Target, a DUF1871 domain-containing protein from Sphingomonadaceae: MSSIADLQMIQIILHWAWDPIGVRGIEGASDEYDMYALQVLKLLETDAPTDEIANHLTAIVCDRIGLPSNPDRDSDVATMLSQLYAIGR

Starting antibody Fv: VH: EVQLLESGGGLVQPGGSLRLSCAASGISLSDPGTMYWVRQAPGKGLEWIGSILLGKHVRTYYADSAKGRFTISRDNSKNTLYLQMNSLRAEDTAVYYCARPILGEGPSIGLWGQGTLVTVSS VL: DIQMTQSPSSLSASVGDRVTITCQASESISSEYLAWYQQKPGKAPKLLIYRASSLQSGVPSRFSGSGSGTDFTLTISSLQPEDFATYYCQQLYYNRRIILTFGGGTKVEIK

Predicted complex (target, then binder):
Amino acid sequence: MSSIADLQMIQIILHWAWDPIGVRGIEGASDEYDMYALQVLKLLETDAPTDEIANHLTAIVCDRIGLPSNPDRDSDVATMLSQLYAIGR
Amino acid sequence: EVQLLESGGGLVQPGGSLRLSCAASGISLSDPGTMYWVRQAPGKGLEWIGSILLGKHVRTYYADSAKGRFTISRDNSKNTLYLQMNSLRAEDTAVYYCARPILGEGPSIGLWGQGTLVTVSS
Amino acid sequence: DIQMTQSPSSLSASVGDRVTITCQASESISSEYLAWYQQKPGKAPKLLIYRASSLQSGVPSRFSGSGSGTDFTLTISSLQPEDFATYYCQQLYYNRRIILTFGGGTKVEIK
């Protein structure tokens, strides 16, 4: 049950802060990245370093979606995820 | 092995319509990813026609030459991408390729189909 | 929109020659978005170089890419008979739209 709250936090951050496709604010598109949240949660639960989370986000963009990388964005988002996850402990 | 196979090309009169198919194997078009339609007129270079971002919410983008006439779509049950072409013109005569990045190798287009020929002639 | 100007449009060279093909973008682009393709008659294009300088798996090491900003180069260090083909540069534009732009192509003919 606590994992549901953590998962929702991750989904919100992926939509509003990460958003590599650019769907932020489009009605009905808020769940575009929800499929990625579970693996991010697993990384957070295993205390993965922030740079590992950032590399994971970059790999999704480049290797799954097929879009160019943005390492600065992905690093900032990974830091945000790690910090917010730590607060909820 | 990942493969793309185009079909549906043929001879069509100006003003006519044609639907091209791109059957995928070894990958699922229900998974996130980017795919492209690219054409090549006889003796000419490569021309991007449109892009599709596959995900929960499909997004499409079109070259000016295709806007309003061509539509890219996906059928997950058949693992197939379509190019619906309407109001065809002689200058649409080309080999049409579907193409995509290879997973794990970034955004560059590593996987191409064999192409299907569309001839628009009266 | 970004235009890609490729030079020369054609060239003839002998086996063993060093061949250089250039591609110029109408505005500065990220090297991450630049690729080179080889196409033989009747075949689909084949990816040679991605990220401007990274060699695709299975591509011979005589092929190399370089450049940044607006100017990019494909080099074949020692031309082989199987390198007779047309070569295209391509960039990906990612700002709110996903657009590919190809250069006009360079046909390499062997003397």

The site spans two stretches of the target. In D19–Y36, hydrophobic I21 and V23 precede acidic D31 and E32; in C62–S69, a helix ends in a loop bearing L67 and P68. Initially, CDR-H2 engages the first stretch, CDR-H3 and VL engage the second, and CDR-H1 touches both.

All structures and binding effects here are predictions, and no binder has been made or assayed. Numbering is sequential along each chain. Binder residues carry the prefix VH or VL, and unprefixed residues belong to the target. Each trial modifies the reference, the best design so far, and is compared with it.

## Trial 1: VH T34V

VH T34V leaves predicted binding about the same. The CDR-H1 threonine hydrogen-bonds to the I65 backbone through both its backbone and its hydroxyl. Valine keeps only the backbone bond but packs against G66, and VL E32 gains a hydrogen bond to S69. These gains may offset the lost hydroxyl. The starting design remains the reference.

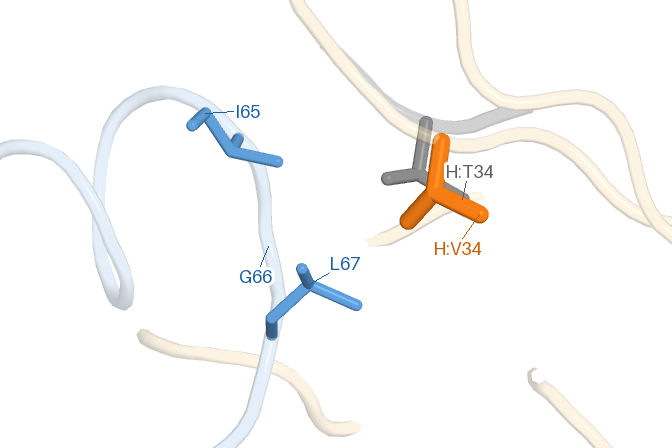
VH T34V beside target I65, G66 and L67, with the old side chain gray, the new one orange and target residues blue. These views use one predicted model apiece and draw its polar contacts as dashes; the text goes by what most predictions agree on, which may be fewer bonds.

## Trial 2: VH R59I

With VH R59I, the modelled interface is of similar quality. The CDR-H2 arginine only grazes the loop around I21, whereas isoleucine rests against nonpolar I21 and V23. Elsewhere, VH P107 gains contact with P68, but VH P32 leaves Y36 and VH G106 loses its hydrogen bond to D63, perhaps cancelling the benefit. The substitution is not retained.

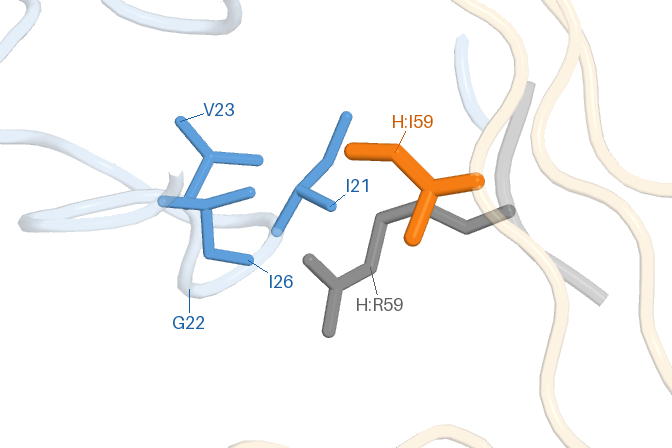
VH R59I with target I21, G22, V23 and I26.

## Trial 3: VH L53I/R59I and VL Y33E/Y94R

Together, VH L53I/R59I and VL Y33E/Y94R are predicted to improve binding, and all four enter the reference. VH I53 preserves contact with I21, VH I59 adds packing against I21 and V23, and VL E33 still meets P68. VL R94 gives up the tyrosine's hydrogen bond to P20 and its packing against L67 and P68, and lies near the similarly charged R73.

Elsewhere, VH Y61 gains a hydrogen bond to the I21 backbone, VH K56 meets target E32 and VH P107 meets P68, while VH P32, VH L103 and VH G106 each lose a contact. Fuller coverage of the I21 loop may outweigh the losses, but no single substitution can be credited.

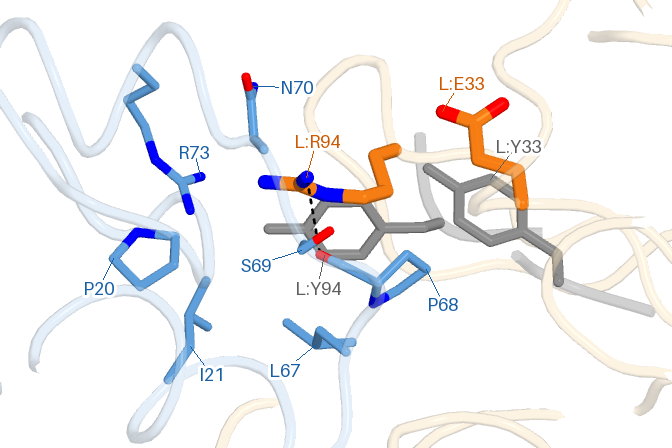
VL Y33E/Y94R with target residues including P20, L67, P68 and R73.

## Trial 4: VH T34V

On the new reference, VH T34V is predicted to impair binding and is discarded. Valine cannot replace the hydroxyl's bond to I65, which may matter more in this background. The variant cannot be placed reliably, so this explanation is tentative.

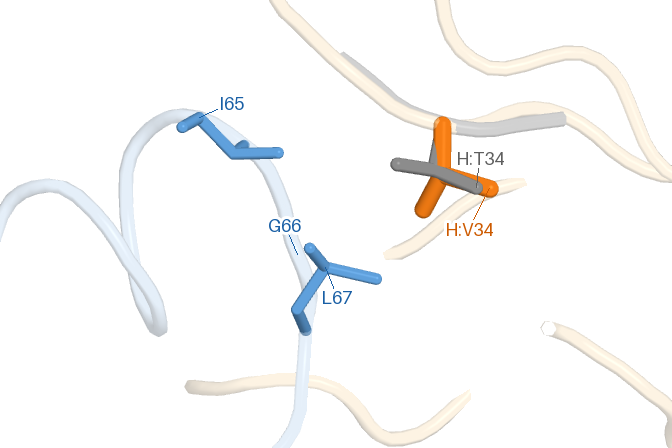
VH T34V near target I65, G66 and L67.

## Trial 5: VH P32Y/T34V/L103D and VL R94Y

With VH P32Y/T34V/L103D and VL R94Y, the modelled interface deteriorates. VH Y32 trades the proline's M35 contact for I21, R64, I65 and a hydrogen bond to target E32. However, VH V34 loses both bonds to I65, and VH D103 brings a negative charge near D63. The restored VL Y94 finds no stable partner; neighbouring VL Y93 engages P20 and L67 instead. The lost I65 bonds are a plausible cause, although the effects cannot be separated. The reference stands.

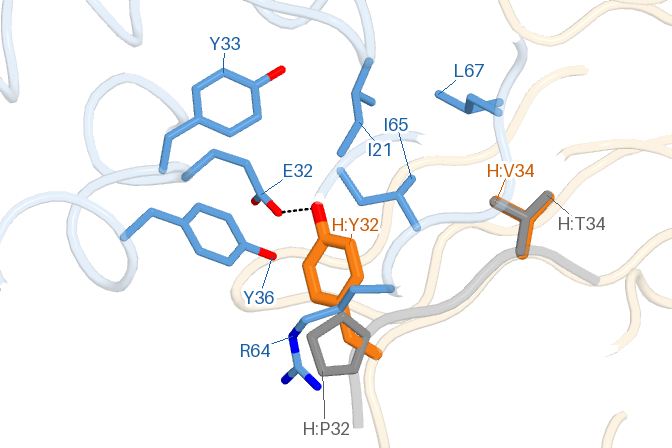
VH P32Y/T34V with target residues including I21, E32, R64 and I65.

## Trial 6: VH G104K

VH G104K impairs predicted binding and is not kept. Although lysine could in principle pair with D63, this CDR-H3 residue only brushes C62 and D63, and VH K56 loses its packing against target E32. The loop may be giving up glycine's flexibility without gaining a salt bridge.

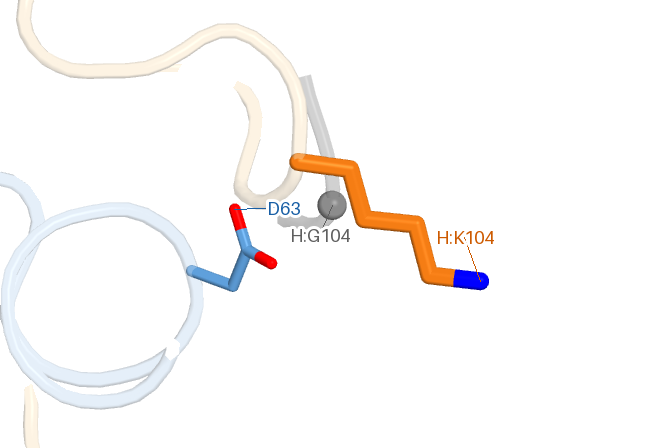
VH G104K beside target D63.

## Trial 7: VH T34D

VH T34D makes the modelled interface deteriorate sharply, and the reference is unchanged. No reliable pose emerges. Charged aspartate cannot donate a hydrogen bond as threonine does, and a carboxylate is probably costly to bury against the I65 backbone.

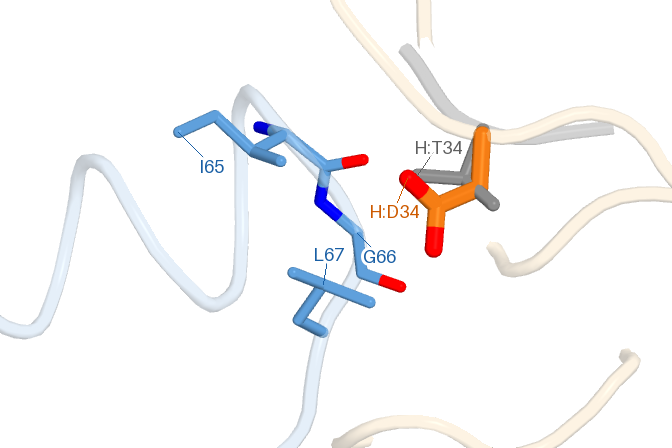
VH T34D, with the variant laid onto the earlier design's pose, near target I65, G66 and L67.

## Trial 8: VL L92Y

VL L92Y is predicted to impair binding severely and is dropped. The CDR-L3 leucine makes nonpolar contacts with L67 and P68. A longer side chain tipped with a hydroxyl may fit poorly there, but the variant's position is too uncertain to confirm this.

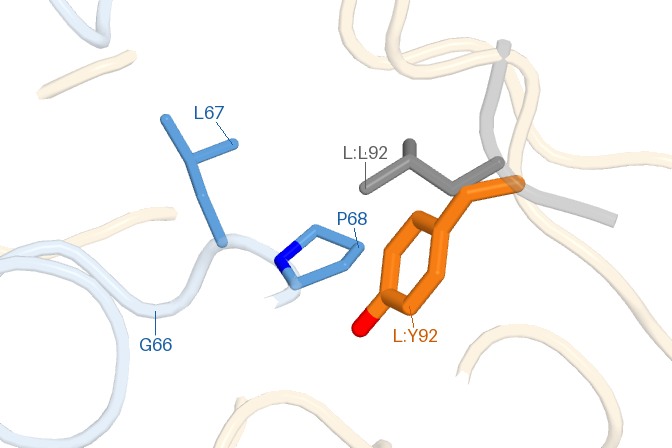
VL L92Y with target G66, L67 and P68.

## Trial 9: VL R51W

After VL R51W, the modelled interface deteriorates, so arginine stays. Neither residue at this CDR-L2 position contacts the target consistently. VH K56 again loses its packing against target E32, but the local contacts offer no explanation.

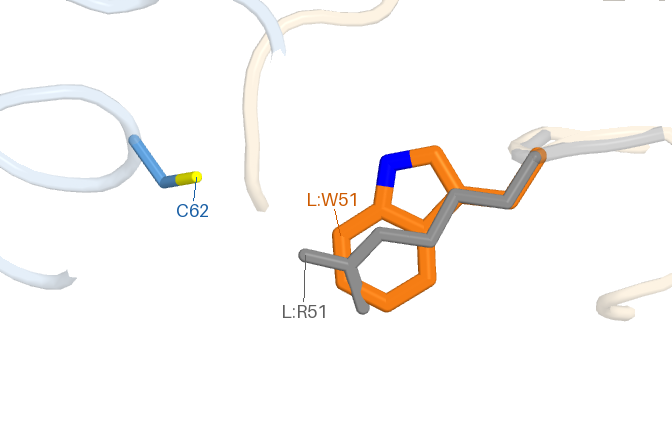
VL R51W with target C62.

## Trial 10: VL E32D

Shortening a CDR-L1 side chain by VL E32D is predicted to impair binding. Aspartate preserves the hydrogen bond to S69, VH L103 gains contact with R64, and VH G104 forms a backbone bond with D63. The one loss is the packing of VH K56 against target E32. That loss recurs in unfavourable trials but is not shown to cause their outcomes. Glutamate is retained.

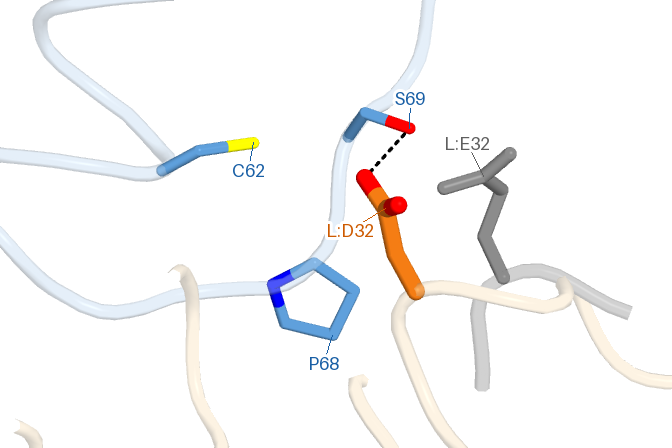
VL E32D near target C62, P68 and S69.

## Trial 11: VH P107A

VH P107A improves the modelled interface and joins the reference. Alanine keeps the proline's contact with P68, though not with L67. VH L103 now lies against D63, and VH P32 shifts from M35 to R64. Removing the proline ring may let CDR-H3 settle more comfortably at the end of the helix.

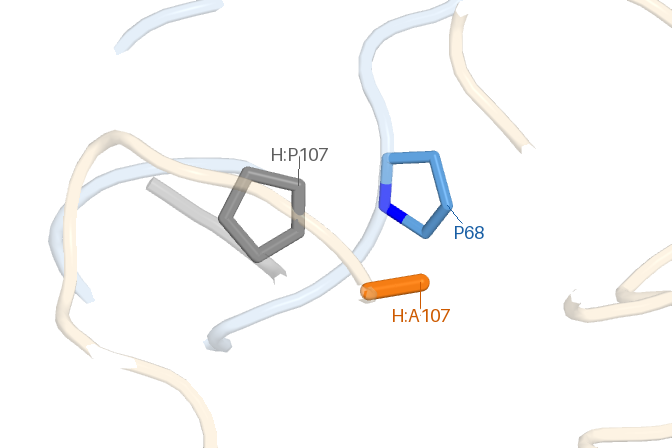
VH P107A beside target P68, with the old binder laid onto the new pose.

## Trial 12: VH T34V

In this background, VH T34V is predicted to impair binding greatly and is rejected. As in trial 1, valine keeps the backbone bond to I65 and meets G66, but lacks the hydroxyl's bond. Here VH P32 also loses R64, and VH I59 loses I21. The refined interface seems to depend more on the threonine than the starting one does.

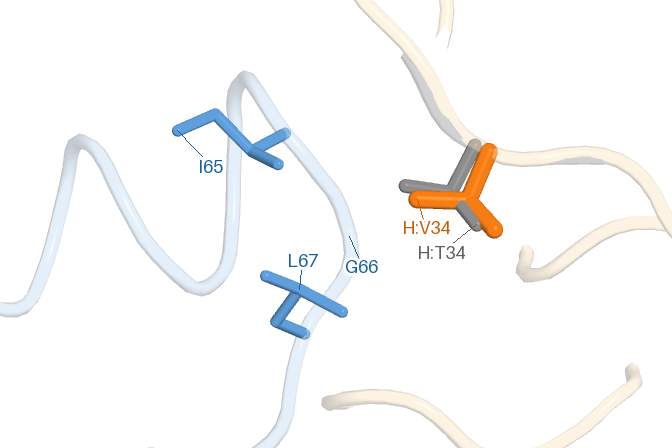
VH T34V with target I65, G66 and L67.

## Trial 13: VH G33D/T34S/A107L and VL I98S

Under VH G33D/T34S/A107L and VL I98S, the modelled interface deteriorates markedly, and none is carried forward. In the reference, VH G33 and VH T34 pair with the backbone of R64 and I65, VH A107 meets P68, and VL I98 covers L67. Crowding or lost hydrophobic packing could be responsible, but without a trustworthy pose the cause is unresolved.

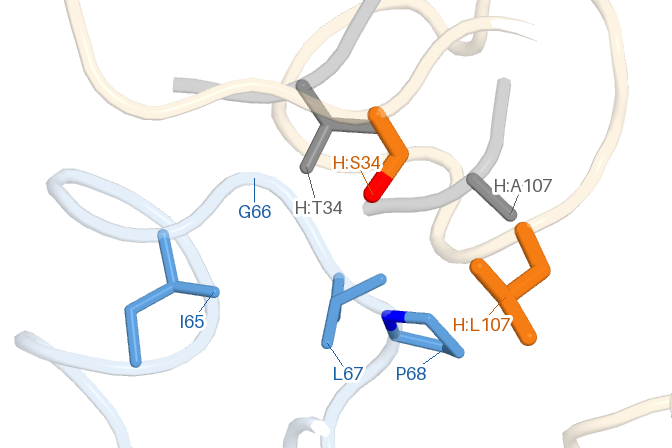
VH T34S/A107L with target I65, G66, L67 and P68.

## Trial 14: VH E105S

VH E105S is predicted to improve binding and gives a new reference. Neither side chain at this CDR-H3 position holds a stable target contact. Elsewhere, VH T34 gains packing against G66 while VH P32 loosens from R64. The effect appears indirect, perhaps through loop conformation or reduced repulsion from an acidic target.

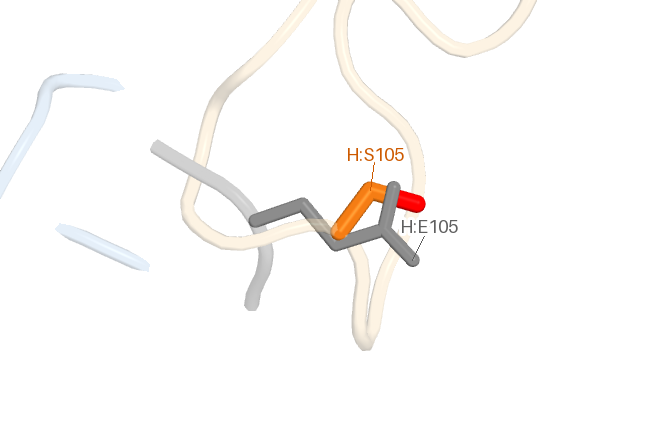
VH E105S, with no target residue close enough to be drawn.

## Trial 15: VH P32I and VL S54D/L92F/Y93Q

Combining VH P32I with VL S54D/L92F/Y93Q makes little difference to predicted binding, so the reference is kept. VH I32 only skims D63–G66, and VL positions 54 and 93 lack stable contacts before and after. VL F92 keeps P68 and adds L67. Its apparent tolerance hints that tyrosine's hydroxyl is the difficulty in trial 8, although the backgrounds differ and other substitutions could mask a cost.

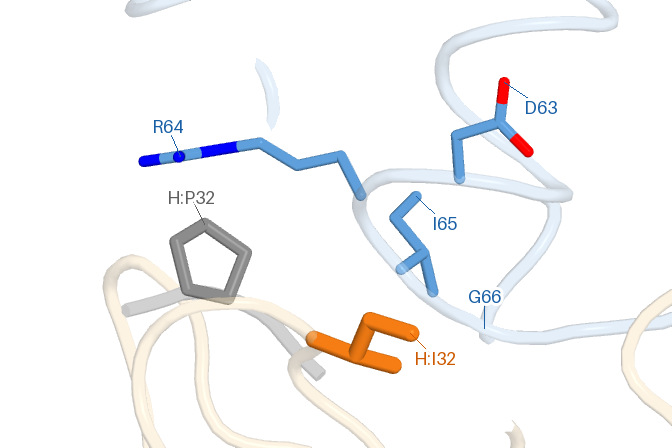
VH P32I near target D63, R64, I65 and G66, with the old binder laid onto the new pose.

## What the predictions favour

The best design, from trial 14, carries VH L53I/R59I/E105S/P107A and VL Y33E/Y94R. Its interface is modelled with confidence, and its predicted binding is far better than that of the starting Fv.

Final design: VH: EVQLLESGGGLVQPGGSLRLSCAASGISLSDPGTMYWVRQAPGKGLEWIGSIILGKHVITYYADSAKGRFTISRDNSKNTLYLQMNSLRAEDTAVYYCARPILGSGASIGLWGQGTLVTVSS VL: DIQMTQSPSSLSASVGDRVTITCQASESISSEELAWYQQKPGKAPKLLIYRASSLQSGVPSRFSGSGSGTDFTLTISSLQPEDFATYYCQQLYRNRRIILTFGGGTKVEIK

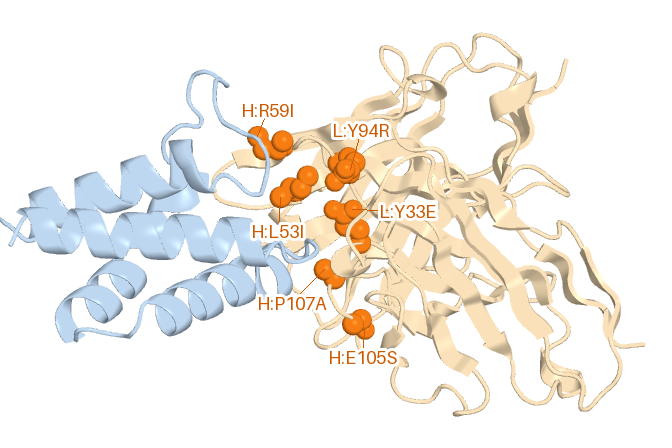
The final complex, with the target pale blue, the binder pale orange and side chains that differ from the start as orange spheres.

At the end of the target helix, the predictions favour backbone pairing of VH G33 and VH T34 with R64 and I65, reinforced by the threonine hydroxyl. At I21 and V23, they favour aliphatic side chains, here VH I53 and VH I59, with VH Y61 hydrogen-bonding to the loop backbone. The acidic D31–E32 pair is met by a salt bridge from VH K56 and hydrogen bonds from VH H57, though neither position is varied.

Around L67 and P68, the favoured surface is nonpolar: small VH A107, VL L92 and VL I98, flanked by VL E32 bonding to S69. In CDR-H3, glycine is preferred to lysine at VH 104, serine to glutamate at VH 105, and alanine to proline at VH 107. The predictions argue most strongly against valine or aspartate at VH 34 and tyrosine at VL 92, and also against aspartate at VL 32 and tryptophan at VL 51.